The starting design was a 126-residue nanobody (VHH), modelled against a Rap1a immunity protein domain-containing protein from Sphingomonas. It had no dependable position on the target. Every structure and binding outcome described here was computed, not measured.

Target sequence: MKTILMAVALTVTLASPANAAMDVNTFLTKVAALKAKGMRALFSSDIGLLKREAGAAVTQIDAEKKARAKAGQPPLYCSPEGKKMSSDEMIAGLQEIPAAQRGMSLKDGFLRVIARRNPCP

Starting design: QVQLQESGGGLVMTGGSLRLSCAVSGRTSSLDLYAWFRQAPGKEREFVSGMAELFNLTYSADSVKDRFTISRDKTKNTVYLQMNSLKPEDTAVYYCAARNTLRAPDSDYIYEYYYWGQGTQVTVSS

Modelled complex:
């Protein structure tokens, strides 16, 4: 005689699939659409969305950088302390990624741009 | 809470220049839009110039677009409005505003999400 309680225990492990991280293509498409709105861009919720996605990507890159340093692994890029990249420079760098490769996550896209422009010796 | 405080207003002759400052303090990490509005006596408050933090996107009303420039100094957390070639029609109380788009979906509910300064008077005499 099988108990219904075993079926209930399995529901604890069922999680909704995590939403996929925004990819480079979607990010660039939304940036272009936002810029095309002119004054109406100031009222678009996409500003907040793009800010959150870019912030998450930077946070993930910073976390990976710290984990590699703690593990004694070589760094993924070598930028001067305090050097910052403007959003325009980042967008231009993402646009240099071939369109066929823009399915990569925004984090990986950001990292590719940073590493290309800040190579390690 | 977010607090905005304008300064730099005053009396100026036609053709003159002023730079308005807006000190932004409090819980500012969620702010992503900054703008200047103005209100002349007997008129509705109108948009002057705005910027999105992301991409340094700026936009100015057509009546001021080649004369007024919005900018921000992140280290001082201060928003500026550089006003050049001032005209008597520019006489108004100027308000600094900031917005958190996380609470402002893409809809007409924007006024509930703006934080406002108390305003600074600009008077342009002939």

Residues are numbered sequentially along each chain, not by an antibody scheme.

## Variant 1: Y59H and A104L

With Y59H in CDR2 and A104L in CDR3, the nanobody was predicted to bind less strongly than the starting design. Neither version settled on the target, so no contacts could explain the drop. Both mutations were discarded.

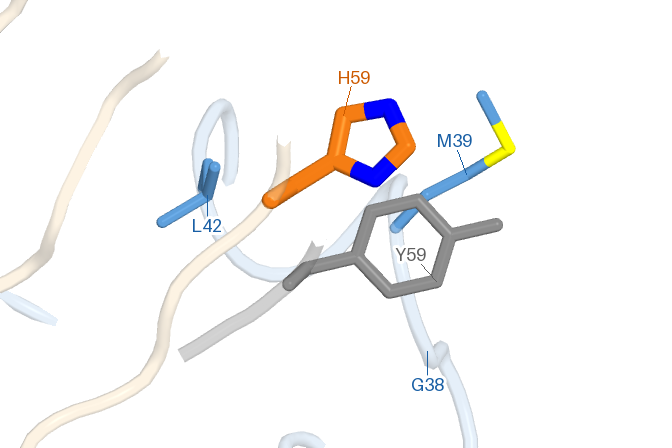
Y59H is shown with target Gly38, Met39 and Leu42, with the old side chain gray, the new one orange and target residues blue. Dashes in these pictures mark polar contacts in a single prediction; the text follows the consensus of the predictions, so the two can differ.

## Variant 2: L54Y and I110S

Where L54Y in CDR2 and I110S in CDR3 were made, predicted affinity climbed sharply. A defined pose appeared, with binder Tyr54 resting against target Lys51, Ala54 and Ser87 and forming a backbone hydrogen bond to Ser87. Binder Ser110 made no lasting contact. The broad aromatic ring was therefore the likelier cause, although this pair could not prove it. This became the best design so far.

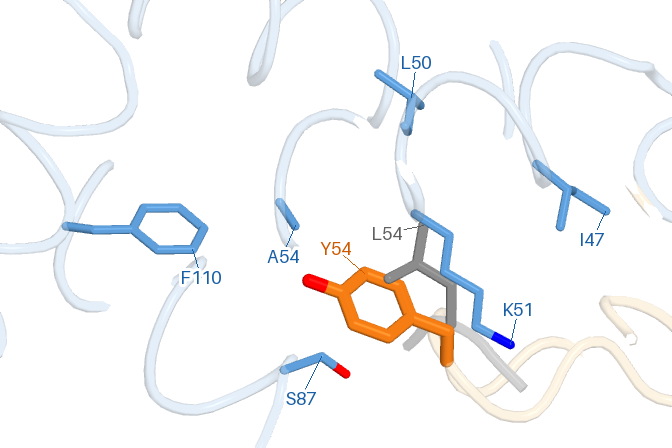
L54Y is shown with target residues including Lys51, Ala54 and Ser87.

## Variant 3: Y54W

For Y54W, computed binding was essentially flat. Binder Trp54 kept the tyrosine's contacts and also reached target Phe27 and Ile91, while binder Arg99 and Tyr114 lost their hold on target Phe43. The site evidently had room for a larger ring, but gains and losses may have cancelled. Tyr54 stayed.

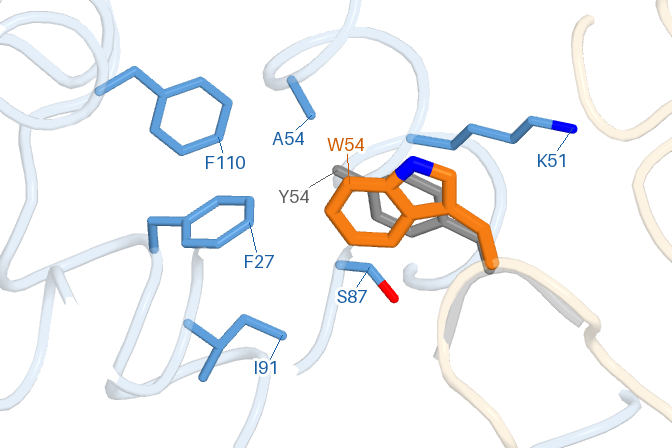
Y54W is shown with target residues including Phe27, Lys51, Ser87 and Ile91.

## Variant 4: F55K and D108N

Combining F55K in CDR2 with D108N in CDR3 gave a much lower predicted affinity than that of the best design so far. The pose became uncertain. Binder Phe55 had lain against target Leu34, Ile47 and Leu50, whereas Asp108 had only grazed target Arg40. Putting a charged lysine into that hydrophobic patch was probably the costlier change. Neither was kept.

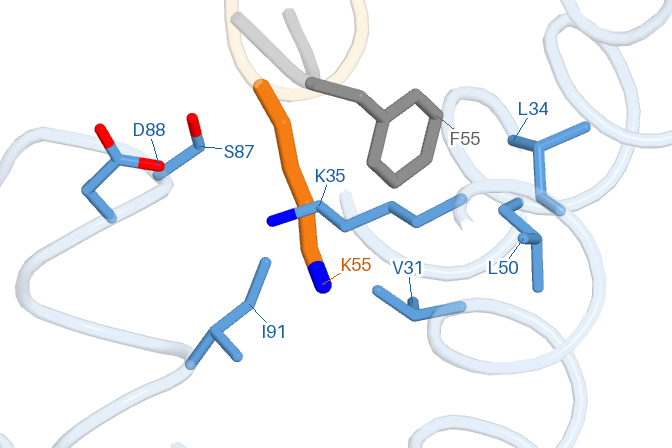
F55K is overlaid on the earlier design's pose, near target Val31, Leu34 and Leu50.

## Variant 5: L31I

With L31I in CDR1, modelled binding went up. Binder residue 31 made the same backbone hydrogen bond to target Lys51 as before, and binder Ser29 added another. Binder Arg99 and Tyr114 again let go of target Phe43. Isoleucine branches close to the backbone and may have favored a loop shape better suited to Lys51. The mutation was carried forward.

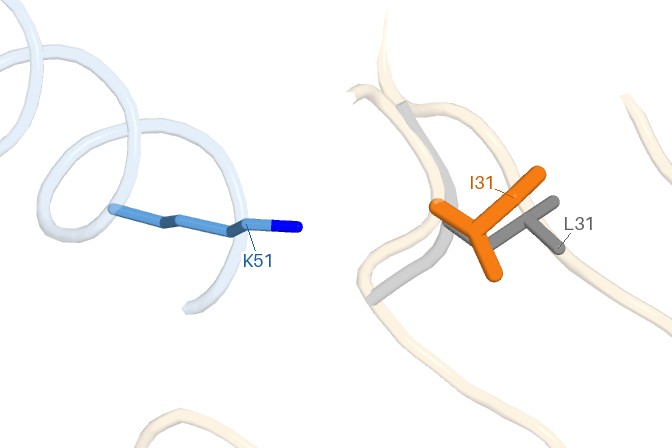
L31I is shown with target Lys51.

## Variant 6: Y54L

The Y54L variant was predicted to bind far less strongly than the best design so far. With the starting leucine restored, the complex no longer had a reliable pose. This single change isolated the importance of binder Tyr54, which was retained. Since tryptophan had also served, a flat ring seemed to suit the surface at target Lys51, Ala54 and Ser87 better than a smaller aliphatic group.

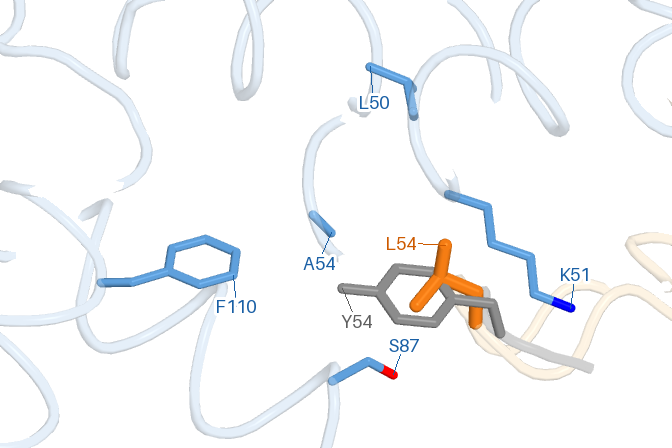
Y54L is shown with target residues including Lys51, Ala54 and Ser87.

## Variant 7: S30D and S110I

When S30D in CDR1 was paired with S110I, a return to the starting residue, predicted affinity rose. Binder Ser30 had only brushed target Lys51; in a shifted pose, Asp30 formed a salt bridge with target Arg52. Binder Ile110 packed against target Ser45 and Leu49, where serine had found no steady partner.

Binder Asn100 and Thr101 gained hydrogen bonds to target Arg52, and binder Arg103 no longer crowded that like charge. Charge pairing and hydrophobic packing could both have helped, and both mutations were kept.

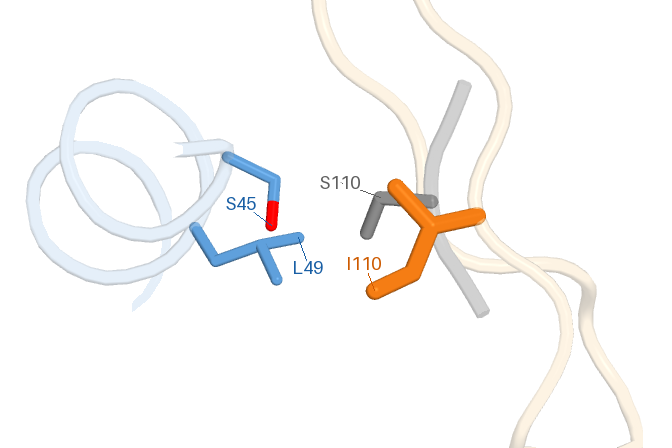
S110I is shown with target Ser45 and Leu49.

## Variant 8: Y59D and Y114W

For Y59D with Y114W in CDR3, computed binding was down sharply. Binder Tyr59 had covered target Gly38, Met39 and Leu42. Aspartate gained a hydrogen bond to the Met39 backbone but lost Gly38, and binder Phe47 lost target Leu42. Binder Trp114 made fuller contact with target Phe43 than tyrosine had. A carboxylate on this nonpolar surface may have outweighed those gains. Both mutations were dropped.

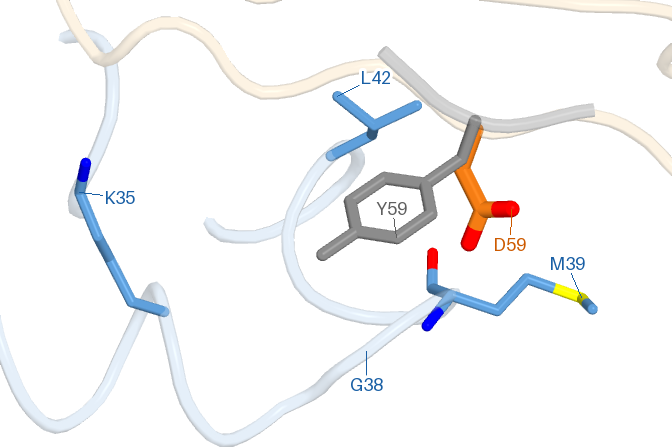
Y59D is shown with target Lys35, Gly38, Met39 and Leu42.

## Variant 9: G50I and Y59W

With G50I and Y59W, both in CDR2, predicted affinity was much lower. Binder Ile50 pressed on target Leu42, which glycine had scarcely reached. Binder Trp59 hydrogen-bonded to the backbone of target Gly38 and touched Ala41, but left Met39 and Leu42. The pose shifted, breaking the salt bridge from binder Asp30 to target Arg52. The combined bulk may have displaced the nanobody, and neither change was adopted.

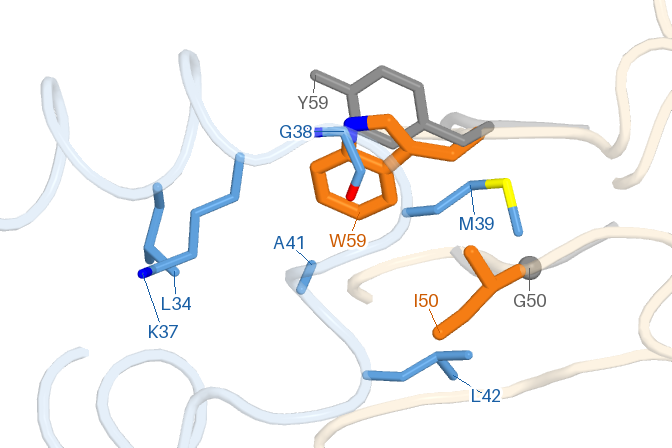
G50I and Y59W are shown near target Gly38, Met39, Ala41 and Leu42, with the old binder overlaid on the new pose.

## Variant 10: N56L and R103M

On introducing N56L in CDR2 and R103M in CDR3, modelled binding fell steeply. Binder Leu56 still touched target Asp88 but could not make asparagine's hydrogen bond. Binder Arg103 had packed against target Leu49, while methionine merely skimmed target Arg52. Binder Asn100 also lost its hydrogen bond to Arg52. Either mutation could have been responsible, and both were set aside.

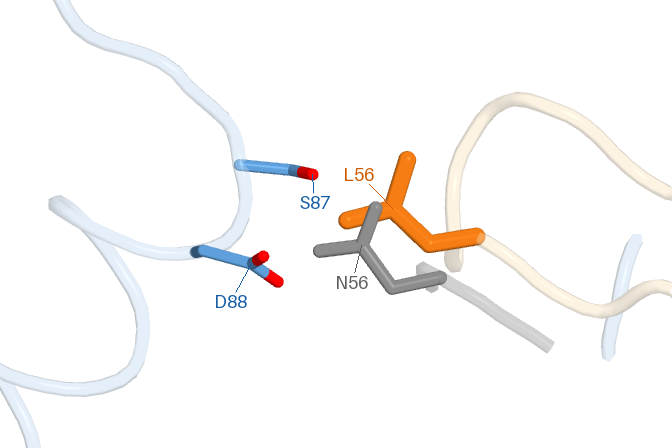
N56L is shown with target Ser87 and Asp88.

## Variant 11: Y54R and R99N

The variant carrying Y54R and the CDR3 mutation R99N was expected to bind far less strongly than the best design so far. No clear pose remained. It lacked both the aromatic ring at binder position 54 and Arg99, which had hydrogen-bonded to the backbone of target Leu42. Ring loss alone might have sufficed, and a positive charge near target Lys51 could have added repulsion. Neither mutation was retained.

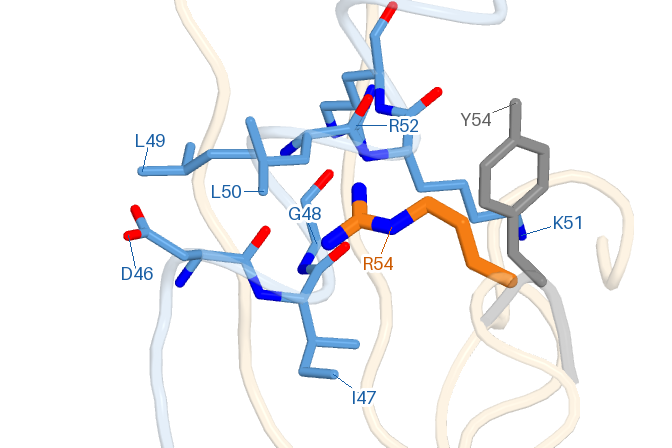
Y54R is overlaid on the earlier design's pose, near target residues including Ile47, Lys51 and Arg52.

## Variant 12: N56R and R99Y

Where N56R and R99Y were made, predicted affinity dropped a long way. Binder Arg56 replaced asparagine's hydrogen bond to target Asp88 with a salt bridge, but Tyr99 lost arginine's bond to the target Leu42 backbone. The pose moved: binder Asp32 paired with target Lys51, while binder Asp30 parted from target Arg52. The new salt bridges apparently did not compensate for the disruption, so both mutations were discarded.

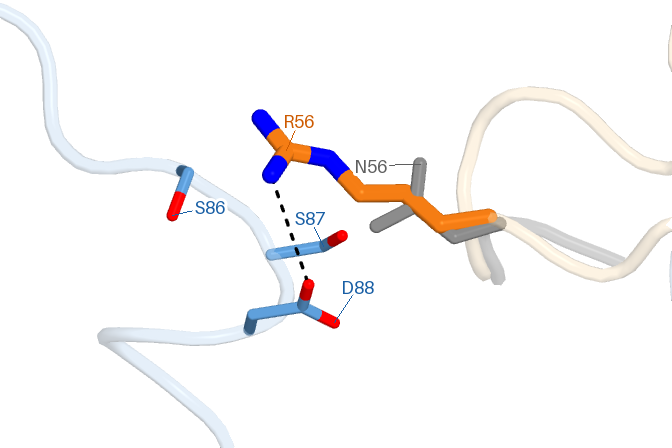
N56R is shown with target Ser86, Ser87 and Asp88.

## Variant 13: S29M

For S29M in CDR1, computed binding was far down. Binder Met29 lost serine's backbone hydrogen bond to target Lys51 and made only glancing contact. As the pose shifted, binder Asp30 lost target Arg52 and binder Asp32 lost target Gly48. The longer side chain seemed to disturb the seating of the whole loop. Ser29 stayed.

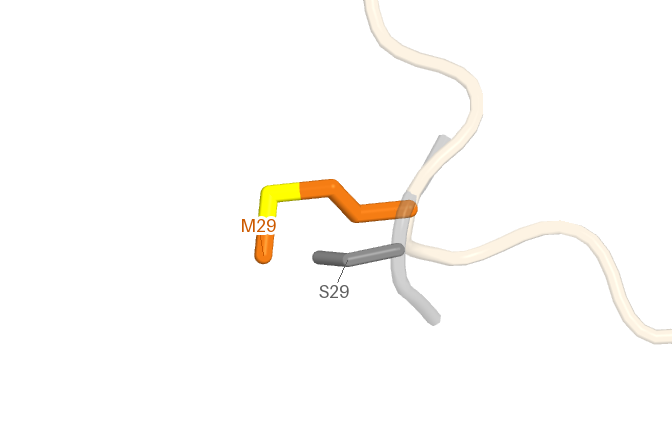
S29M is shown, with no target residue close enough to be drawn.

## Variant 14: S29G

The S29G variant's predicted affinity was about the same as that of the best design so far. Binder Gly29 preserved the backbone hydrogen bond to target Lys51. Taken with the methionine result, this suggested that a small residue mattered here and the hydroxyl was dispensable. Serine was kept.

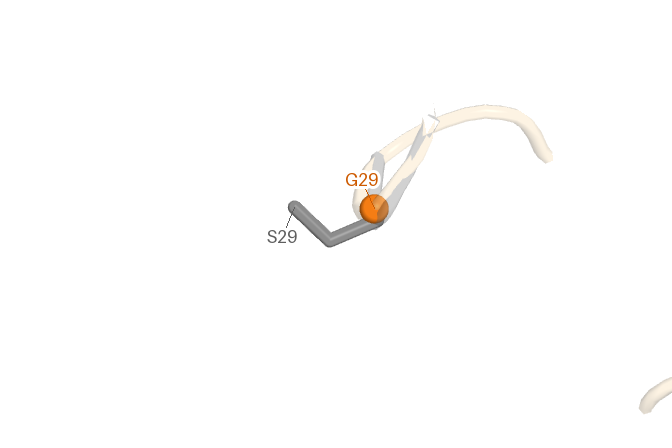
S29G is shown with the old binder overlaid on the new pose and no target residue close enough to be drawn.

## Variant 15: L57E and L102W

With L57E in CDR2 and L102W in CDR3, modelled binding went down heavily. The pose could no longer be trusted. Binder Leu57 had lightly touched target Lys35, Ala41, Leu42 and Ile47, and binder Leu102 had rested on target Arg52. Charge in the first, mostly nonpolar setting or bulk in the second might have been to blame. Both leucines stayed.

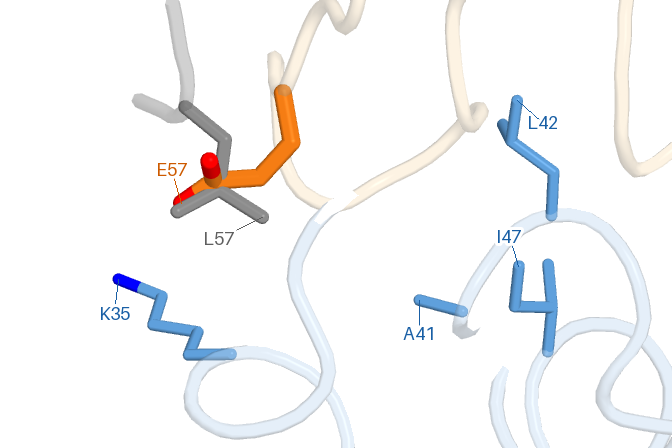
L57E is shown with target Lys35, Ala41, Leu42 and Ile47.

## Variant 16: F55L and R103P

The F55L and R103P variant was predicted to bind much less strongly than the best design so far. Binder Phe55 had spanned target Val31, Leu34, Ile47 and Leu50, of which leucine reached only Ile47. Binder Pro103 touched target Arg52 instead of Leu49, and binder Asp30 lost its salt bridge. Leucine probably underfilled the hydrophobic patch, while proline may have reshaped CDR3. Neither was carried forward.

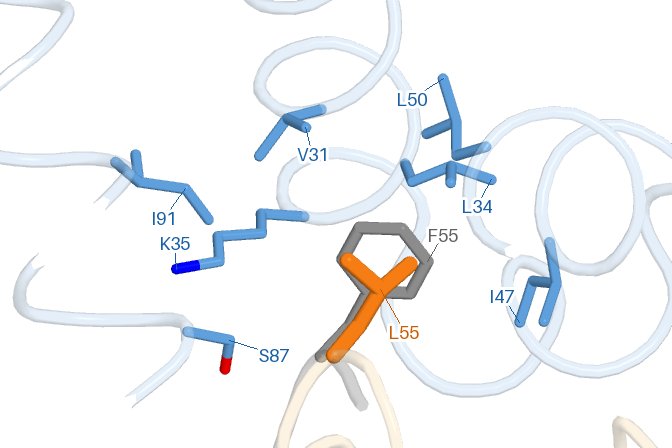
F55L is shown with target residues including Val31, Leu34, Ile47 and Leu50.

## Variant 17: S29D and G50P

When S29D and G50P were combined, predicted affinity fell sharply. The nanobody had no settled pose. Binder Ser29 had hydrogen-bonded to target Lys51 through the backbone, and binder Gly50 had just reached target Leu42. Aspartate might have disturbed CDR1, or proline might have distorted the strand leading into CDR2. Both were dropped.

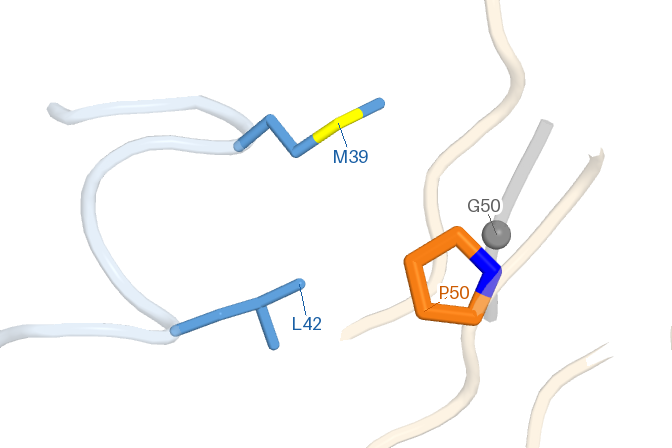
G50P is shown with target Met39 and Leu42.

## The final design

Variant 7 was the best overall, with a confidently modelled interface and far stronger predicted binding than the start. It carried S30D, L31I and L54Y, with position 110 back at isoleucine.

Final sequence: QVQLQESGGGLVMTGGSLRLSCAVSGRTSDIDLYAWFRQAPGKEREFVSGMAEYFNLTYSADSVKDRFTISRDKTKNTVYLQMNSLKPEDTAVYYCAARNTLRAPDSDYIYEYYYWGQGTQVTVSS

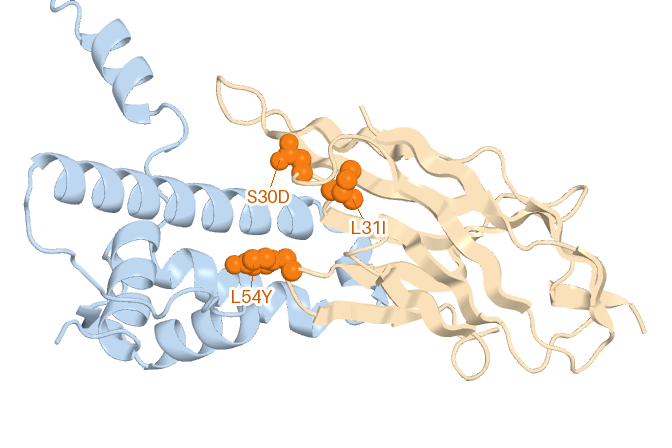
The whole complex is shown with the target pale blue, the binder pale orange and the side chains that differ from the start as orange spheres.

The predictions favored two aromatic residues in CDR2: tyrosine or tryptophan at binder position 54, against target Lys51, Ala54 and Ser87, and phenylalanine at 55, over target Val31, Leu34, Ile47 and Leu50. The best design also covered target Met39 and Leu42 with binder Phe47 and Tyr59, and target Leu49 with binder Thr101, Arg103 and Ile110.

Around target Lys51 and Arg52, the models favored a small binder residue at 29, isoleucine at 31 and, with less certainty, aspartate at 30. Hydrogen bonds from binder Asn56 to target Asp88 and from binder Arg99 to the target Leu42 backbone also appeared worth preserving.

The clearest things to avoid were leucine at binder position 54 and methionine at 29. Paired mutations gave weaker evidence against charge at 55, 57 or 59, bulk or proline at 50, and replacing Arg103. Extra local contacts were not enough in themselves, and several variants that made them while losing the bridge from binder Asp30 to target Arg52 were predicted to bind far less strongly.